User: The target is a DNA ligase LigA-related protein from Pseudomonadaceae.

Target sequence: MTVPTMTINGHDIQGMPIRLLFVRYLMASFLYYQLDEASPWSDHEYDAACKRLYDEWGTFEHPHKVFADRDCLTAGSGYQIRYYPKITQSAALRWARGDT

Starting antibody Fv, numbered sequentially along each chain: VH: EVQLQESGPSLVKPSQTLSLTCSVTGDSLRRGDWSWIRKFPGNKLEYMGYIKGRNRTDYHPSLKSRISITRDTSKNQYYLQLNSVTTEDTATYYCASLNLDVWGAGTTVTVSS VL: DIVLTQSPATLSVTPGDSVSLSCRASQSVDDLLHWYQQKSHESPRLLIKYISTRVSGIPSRFSGSGSGTDFTLSINSVETEDFGMYFCQQSKQFIPTFGGGTKLEIK

Co-folded model of the target and the binder:
């Protein structure tokens, strides 16, 4: 019996589990607004993520939701996010390098 | 508190490029979303476009072929360039951040021979 | 583009009157509909966000209602400082659009 290897397409904005999408939104926002860097998401992917997260905001829980709000999502932006957990920062940097 | 101030010419000739500067104080450009909005004679407002983060830009579909919004974080300024202007581009130009509800005072630009 | 149509174009009223300003969207904008005020020689300012949420510092005589495609800004007992232009704005698109405006003027 083989255990399936689950591969998450980090560019499948509509198919990604919503909690993972939220974490990637924080990671992309960290790269854009804290580091002034590009992220692996295109502008369209980032915008689509904001739209999906807005639409599904009430359907999931995550301990880091406290750092984001409705205004960020409707603006297509992470500009109001003032704190990023260290694990989010580390994951964002690995993602930007292509490691995950 | 965040403040925005437009600067640039008040008169531009048809076919030339309109160049405006927005100077931002009270926050870093890196941490906001910045836009240009214009009001035509007759009080119609048009959202021209934005710059978010380093290089995330998008523009009103009717302007995409001739507009550019750029920034310089070392000066905490962002810019509008509108190429090939016509008299239909006569308007009051605002720099703004809608998310912060912050607007510059506006600068009136007349496009005339 | 989502077109926002405001009516009437002009309202002439006496201070103390109550008024309603209409905004109709060409397609649903969900609750992503906002209201701005622009007085003479001033920049626009946000009054109401998300249909009905008054921005901090905005007097309670301003209220918003509606859903989907039809929205109303109400001003209960207009005061002299309320005269000026009123615009609706949708943010369902990240390049938003504004309505054509309603001018509130003294009778």
């Amino acid at each position: 019996m083989t255990v399936p290897t689950m591969t998450i397409n980090g560019h499948d904005i509509q198919g990604m589990p919503i909690r993972l999408l939220f974490v990637r939104y924080l990671m992309a926002s960290f790269l854009y607004y804290q580091l002034d860097e590009a992220s692996p998401w295109s502008d369209h992917e980032y915008d689509a993520a904001c739209k999906r997260l807005y639409d599904e905001w009430g359907t999931f829980e995550h301990p880091h939701k406290v750092f984001a709000d409705r205004d960020c999502l409707t603006a297509g932006s992470g500009y109001q996010i003032r704190y990023y957990p260290k694990i989010t920062q580390s994951a964002a940097l690995r993602w930007a390098r292509g490691d995950t | 508190e965040v403040q925005l101030q437009e600067s640039g010419p008040s008169l531009v000739k048809p076919s030339q490029t309109l160049s405006l500067t927005c100077s931002v104080t009270g926050d870093s450009l890196r941490r906001g979303d910045w836009s240009w909005i214009r009001k035509f004679p007759g009080n119609k407002l048009e959202y021209m476009g934005y710059i978010k983060g380093r290089n995330r830009t998008d523009y009103h579909p009717s302007l995409k072929s001739r507009i550019s919004i750029t920034r310089d974080t070392s000066k905490n300024q962002y810019y509008l360039q509108l190429n090939s202007v016509t008299t239909e581009d006569t308007a009051t130009y605002y720099c703004a951040s809608l998310n912060l509800d912050v607007w510059g005072a506006g600068t009136t630009v007349t496009v005339s021979s | 583009d989502i077109v926002l149509t405001q009516s009437p174009a002009t309202l002439s009223v006496t201070p103390g009157d109550s008024v309603s300003l209409s905004c109709r969207a060409s397609q649903s904008v969900d609750d992503l509909l906002h209201w701005y005020q622009q007085k003479s020689h001033e920049s626009p300012r946000l009054l109401i966000k998300y249909i009905s949420t008054r921005v901090s510092g905005i007097p309670s005589r301003f209220s918003g209602s509606g859903s989907g495609t039809d929205f109303t800004l109400s001003i209960n007992s207009v005061e002299t400082e309320d005269f000026g232009m009123y615009f609706c704005q949708q943010s369902k698109q990240f390049i938003p659009t504004f309505g054509g405006g309603t001018k509130l003027e003294i009778k």

Expert: All structures and binding changes here are computed, and none is confirmed by measurement.

User: Is a gain, a loss or no change predicted from light Phe94→Ser?

Expert: A large predicted loss. Light Phe94, in CDR-L3, packs against target Asp47, Lys51, Ala75 and Gly76. With serine, no reliable complex emerges, possibly because a small hydroxyl side chain cannot cover that surface.

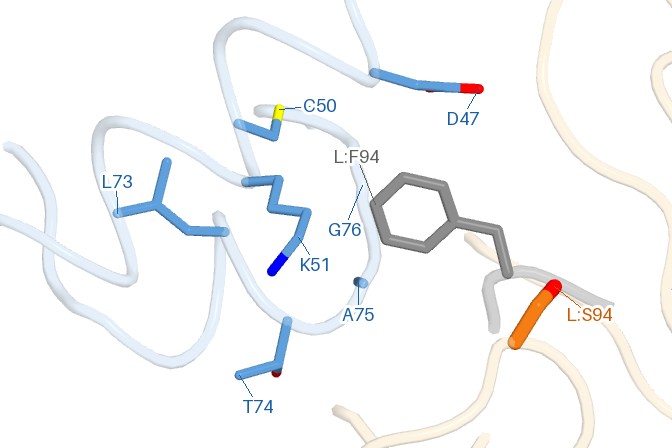
Light Phe94→Ser near target Asp47, Lys51 and Ala75, with the old side chain gray, the new one orange and target residues blue. Throughout, dashed lines are the polar contacts of just the one model drawn; the text follows the consensus of the predictions, so the two can differ.

User: Hypothetically, would light Phe94→Met make binding worse or better?

Expert: Much worse, by prediction, and the binding position becomes uncertain. Methionine is hydrophobic, but its flexible chain may be a poor substitute for a flat ring.

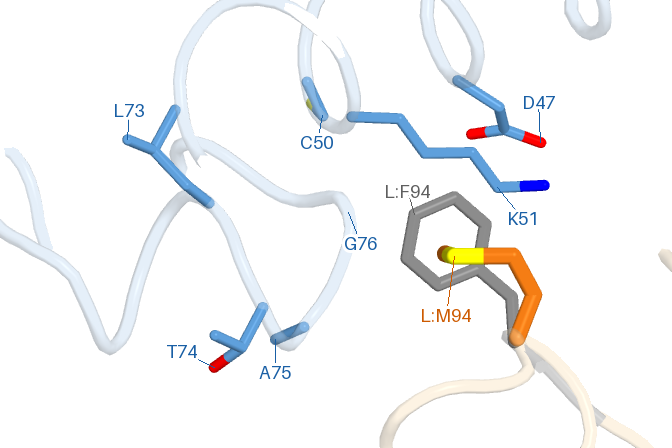
Light Phe94→Met beside target Asp47, Lys51 and Gly76.

User: Would the light Phe94→Lys variant bind better or worse than the current lead?

Expert: It is expected to bind far worse. Lysine could in principle pair with target Asp47, but target Lys51 is also close. No dependable model forms, so repulsion and lost ring packing are only possible explanations.

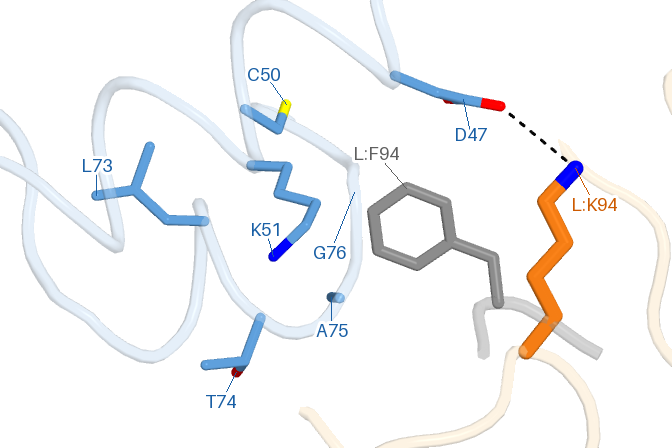
Light Phe94→Lys near target Asp47 and Lys51.

User: Does light Phe94→Asn reduce binding?

Expert: Yes, the predicted drop is large, again without a settled arrangement. A short polar amide probably cannot replace the ring's broad contact.

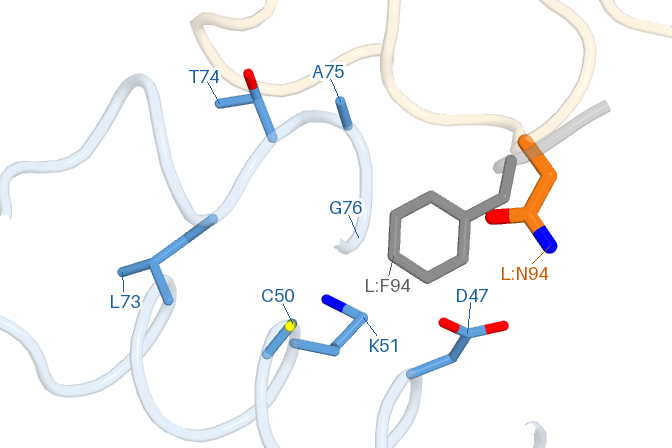
Light Phe94→Asn with target Lys51, Ala75 and Gly76.

User: Is light Ser91→Arg something I'd regret ordering, binding-wise?

Expert: Probably, as predicted binding gets much worse. Light Ser91, also in CDR-L3, only grazes target Thr74. The arginine candidate cannot be placed reliably, so the cause is unclear, though there may be no room for a long charged side chain.

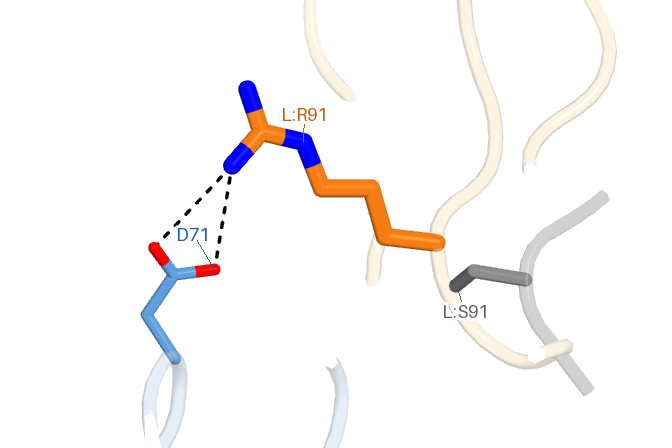
Light Ser91→Arg near target Asp71.

User: What about heavy Gly53→Ala: gain, loss or no change?

Expert: A large predicted gain. In CDR-H2, heavy Gly53 hardly reaches target Tyr32, Tyr33 and Asp36, whereas alanine packs against both tyrosines. Its methyl group plausibly fills a gap and steadies the loop.

Nearby, heavy Lys52 gains a hydrogen bond to the target Gly76 backbone. Heavy Arg54 now rests on target Tyr32 and bonds through its backbone to target Asp36. Heavy Arg56 gives up packing on target Tyr32 and Tyr46, as does heavy Asp33 on target Tyr79. This candidate becomes the current lead.

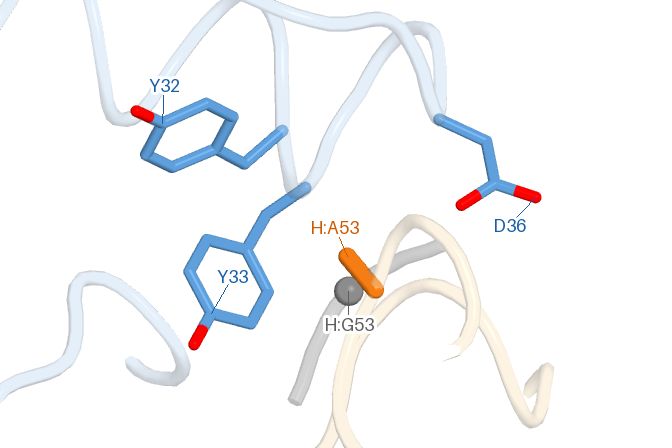
Heavy Gly53→Ala beside target Tyr32, Tyr33 and Asp36.

User: With heavy Ala53 in place, would light Phe94→Met make binding worse or better?

Expert: Worse, the prediction says. Methionine only brushes target Asp47, Ala75 and Gly76, and loses the ring's contact with target Lys51. Light Tyr50 gains packing on target Arg70, but that apparently does not compensate.

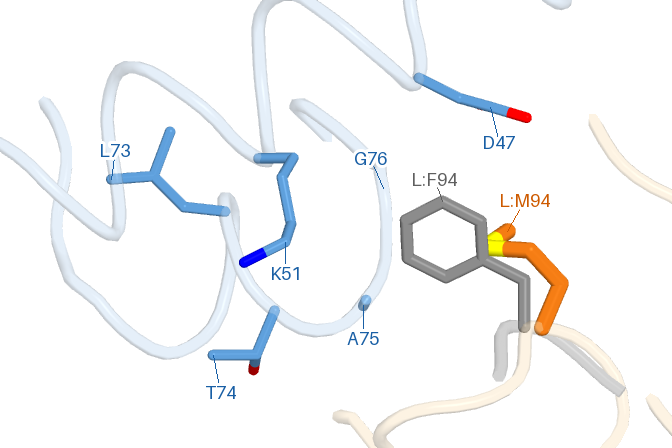
Light Phe94→Met near target Asp47, Ala75 and Gly76.

User: Would light Phe94→Gly bind better or worse than the current lead?

Expert: Far worse, as modelled. Glycine keeps no lasting contact with the target. Elsewhere, heavy Asp33 loses its hold on target Tyr33, and heavy Lys52 its bond to the target Ala75 backbone. Like charges also approach: light Asp30 nears target Asp55, and light Lys92 nears target Lys51. The ring may therefore help position both chains.

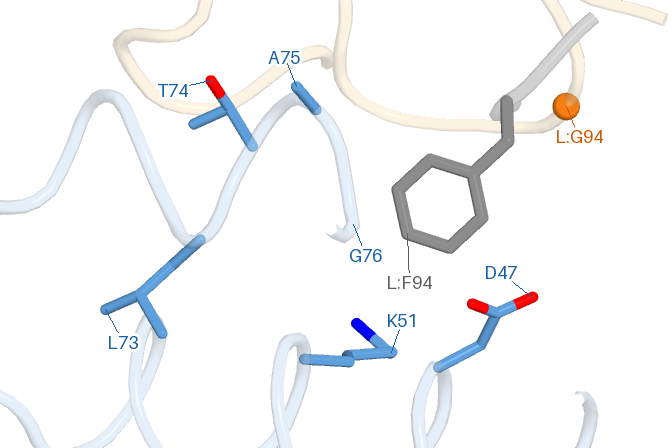
Light Phe94→Gly with target Asp47, Lys51 and Ala75.

User: Does heavy Arg56→Glu reduce binding?

Expert: Yes, a steep reduction is predicted. Heavy Arg56, in CDR-H2, forms salt bridges with target Asp43 and Asp47. Glutamate yields no credible complex, probably because it brings negative charge to an already acidic patch.

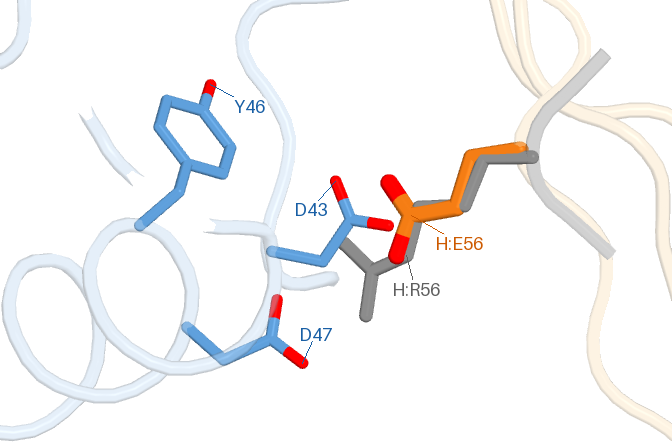
Heavy Arg56→Glu, laid onto the earlier design's pose, near target Asp43 and Asp47.

User: Would I regret ordering heavy Arg56→His?

Expert: Probably, since binding is expected to be much weaker. Histidine still packs on target Asp43 and hydrogen-bonds to both aspartates, but the salt bridges disappear. Heavy Arg54 also loses its bond to target Asp36, while new contacts appear at target Tyr79 and Gln80. Histidine is mostly uncharged at neutral pH, so both substitutions suggest this site needs positive charge.

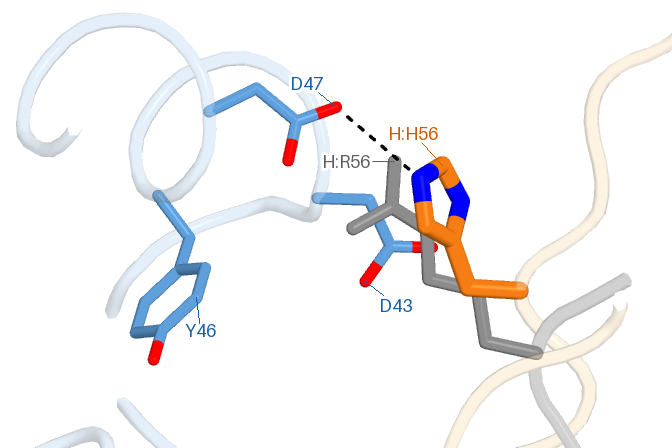
Heavy Arg56→His beside target Asp43, Tyr46 and Asp47.

User: Gain, loss or no change from heavy Asp27→Arg?

Expert: A predicted loss. Heavy Asp27, in CDR-H1, makes only glancing contact with target Arg82, and arginine puts a like charge beside it, which probably repels. Heavy Asp33 also shifts its packing from target Tyr33 to Tyr79, and heavy Asn99 loses its backbone bond to that same Tyr79.

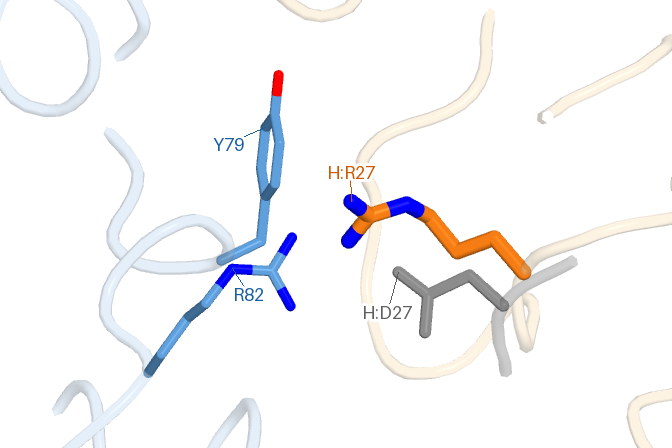
Heavy Asp27→Arg near target Tyr79 and Arg82.

User: Hypothetically, would heavy Arg31→Trp make binding worse or better?

Expert: Much worse, according to the prediction. In the current lead, this CDR-H1 arginine hydrogen-bonds to target Gln34 but also lies near the like charge of target Arg82. Tryptophan removes that charge, yet gives no trustworthy complex. Its bulk or the lost bond could be responsible, and the contacts don't settle which.

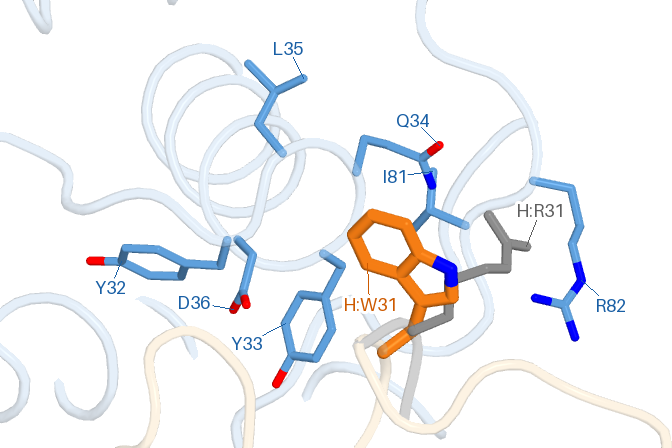
Heavy Arg31→Trp, laid onto the earlier design's pose, near target Gln34 and Arg82.

User: Would heavy Asn99→Leu bind better or worse than the current lead?

Expert: Better, by prediction. Heavy Asn99, in CDR-H3, packs on target Tyr79 and bonds to it through its own backbone. Leucine spreads its packing over target Asp71, Cys72, Tyr79 and Gln80, and the backbone bond moves to Gln80. A branched hydrophobic side chain seems to fill this space more fully.

Heavy Asp27 also gains a hydrogen bond and packing with target Tyr79, and light Phe94 reaches target Thr74. This becomes the current lead, keeping heavy Ala53.

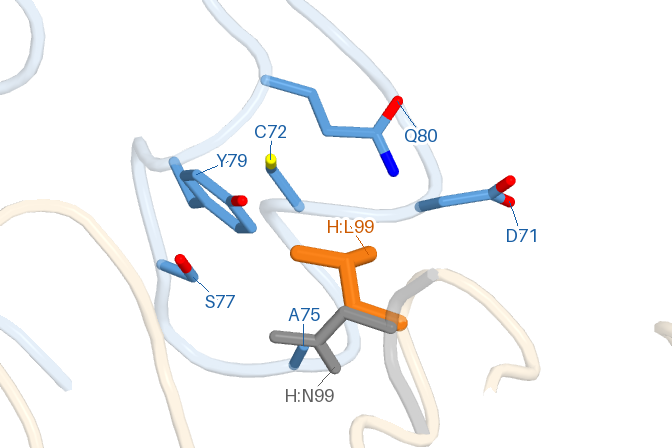
Heavy Asn99→Leu among target Asp71, Cys72, Tyr79 and Gln80.

User: Does heavy Asp33→His reduce binding?

Expert: Yes, computed binding falls sharply. Heavy Asp33, in CDR-H1, hydrogen-bonds to target Tyr33 and Ser77, while histidine merely skims target Ala75 and Ser77. Heavy Arg30, Lys52 and Ala53 lose contacts too, despite gains such as a salt bridge from heavy Lys52 to target Asp47. A compact carboxylate likely suits those hydroxyl groups better than a larger ring.

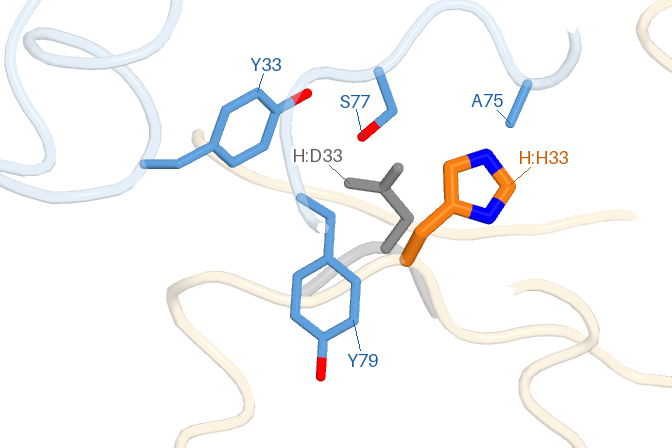
Heavy Asp33→His near target Tyr33 and Ser77.

User: Is light Tyr50→Asn a mutation I'd regret ordering?

Expert: Probably, because predicted binding gets worse. Light Tyr50, in CDR-L2, lies against target Tyr54, Arg70 and Thr74 and hydrogen-bonds to target Asp71 and Thr74. Asparagine keeps only a faint contact with Asp71, and light Asp31 loses its salt bridge to target Arg70. The amide seems too short to provide tyrosine's packing and polar reach.

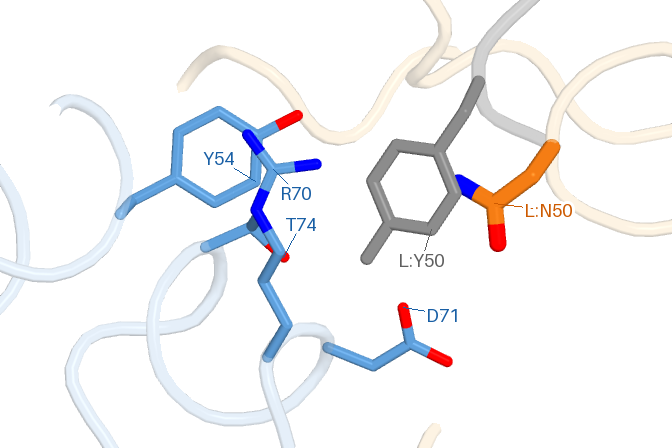
Light Tyr50→Asn with target Tyr54, Arg70, Asp71 and Thr74.

User: Which design comes out best overall?

Expert: The one carrying heavy Gly53→Ala + Asn99→Leu. It is predicted to bind far better than the start, with a confidently modelled interface.

Final sequence: VH: EVQLQESGPSLVKPSQTLSLTCSVTGDSLRRGDWSWIRKFPGNKLEYMGYIKARNRTDYHPSLKSRISITRDTSKNQYYLQLNSVTTEDTATYYCASLLLDVWGAGTTVTVSS VL: DIVLTQSPATLSVTPGDSVSLSCRASQSVDDLLHWYQQKSHESPRLLIKYISTRVSGIPSRFSGSGSGTDFTLSINSVETEDFGMYFCQQSKQFIPTFGGGTKLEIK

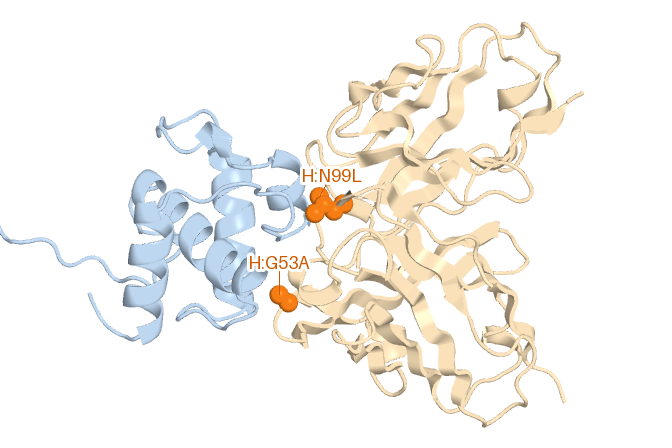
The final complex, with the target pale blue, the binder pale orange and the side chains that differ from the start as orange spheres.

User: What does this target want from a binder?

Expert: The predictions favor close nonpolar packing alongside matched charges. They favor a small alanine at heavy 53 against target Tyr32, and leucine at heavy 99 against target Cys72, Tyr79 and Gln80. Phenylalanine is preferred at light 94, spanning target Asp47, Lys51 and Thr74 through Gly76, and tyrosine at light 50, for both packing and hydrogen bonds.

Among charged residues, they favor arginine at heavy 56 for target Asp43 and Asp47, and aspartate at heavy 33 for target Tyr33 and Ser77. Further salt bridges appear in the model but are not tested by mutation: heavy Arg54 and Arg71 pair with target Asp43 and Asp36, and light Asp31 and Lys49 with target Arg70 and Asp71, respectively.

The predictions argue against replacing the rings at light 50 and 94 with small or flexible side chains, removing the positive charge at heavy 56, or adding one at heavy 27 near target Arg82. They also disfavor the bulkier residues tried at light 91, heavy 31 and heavy 33.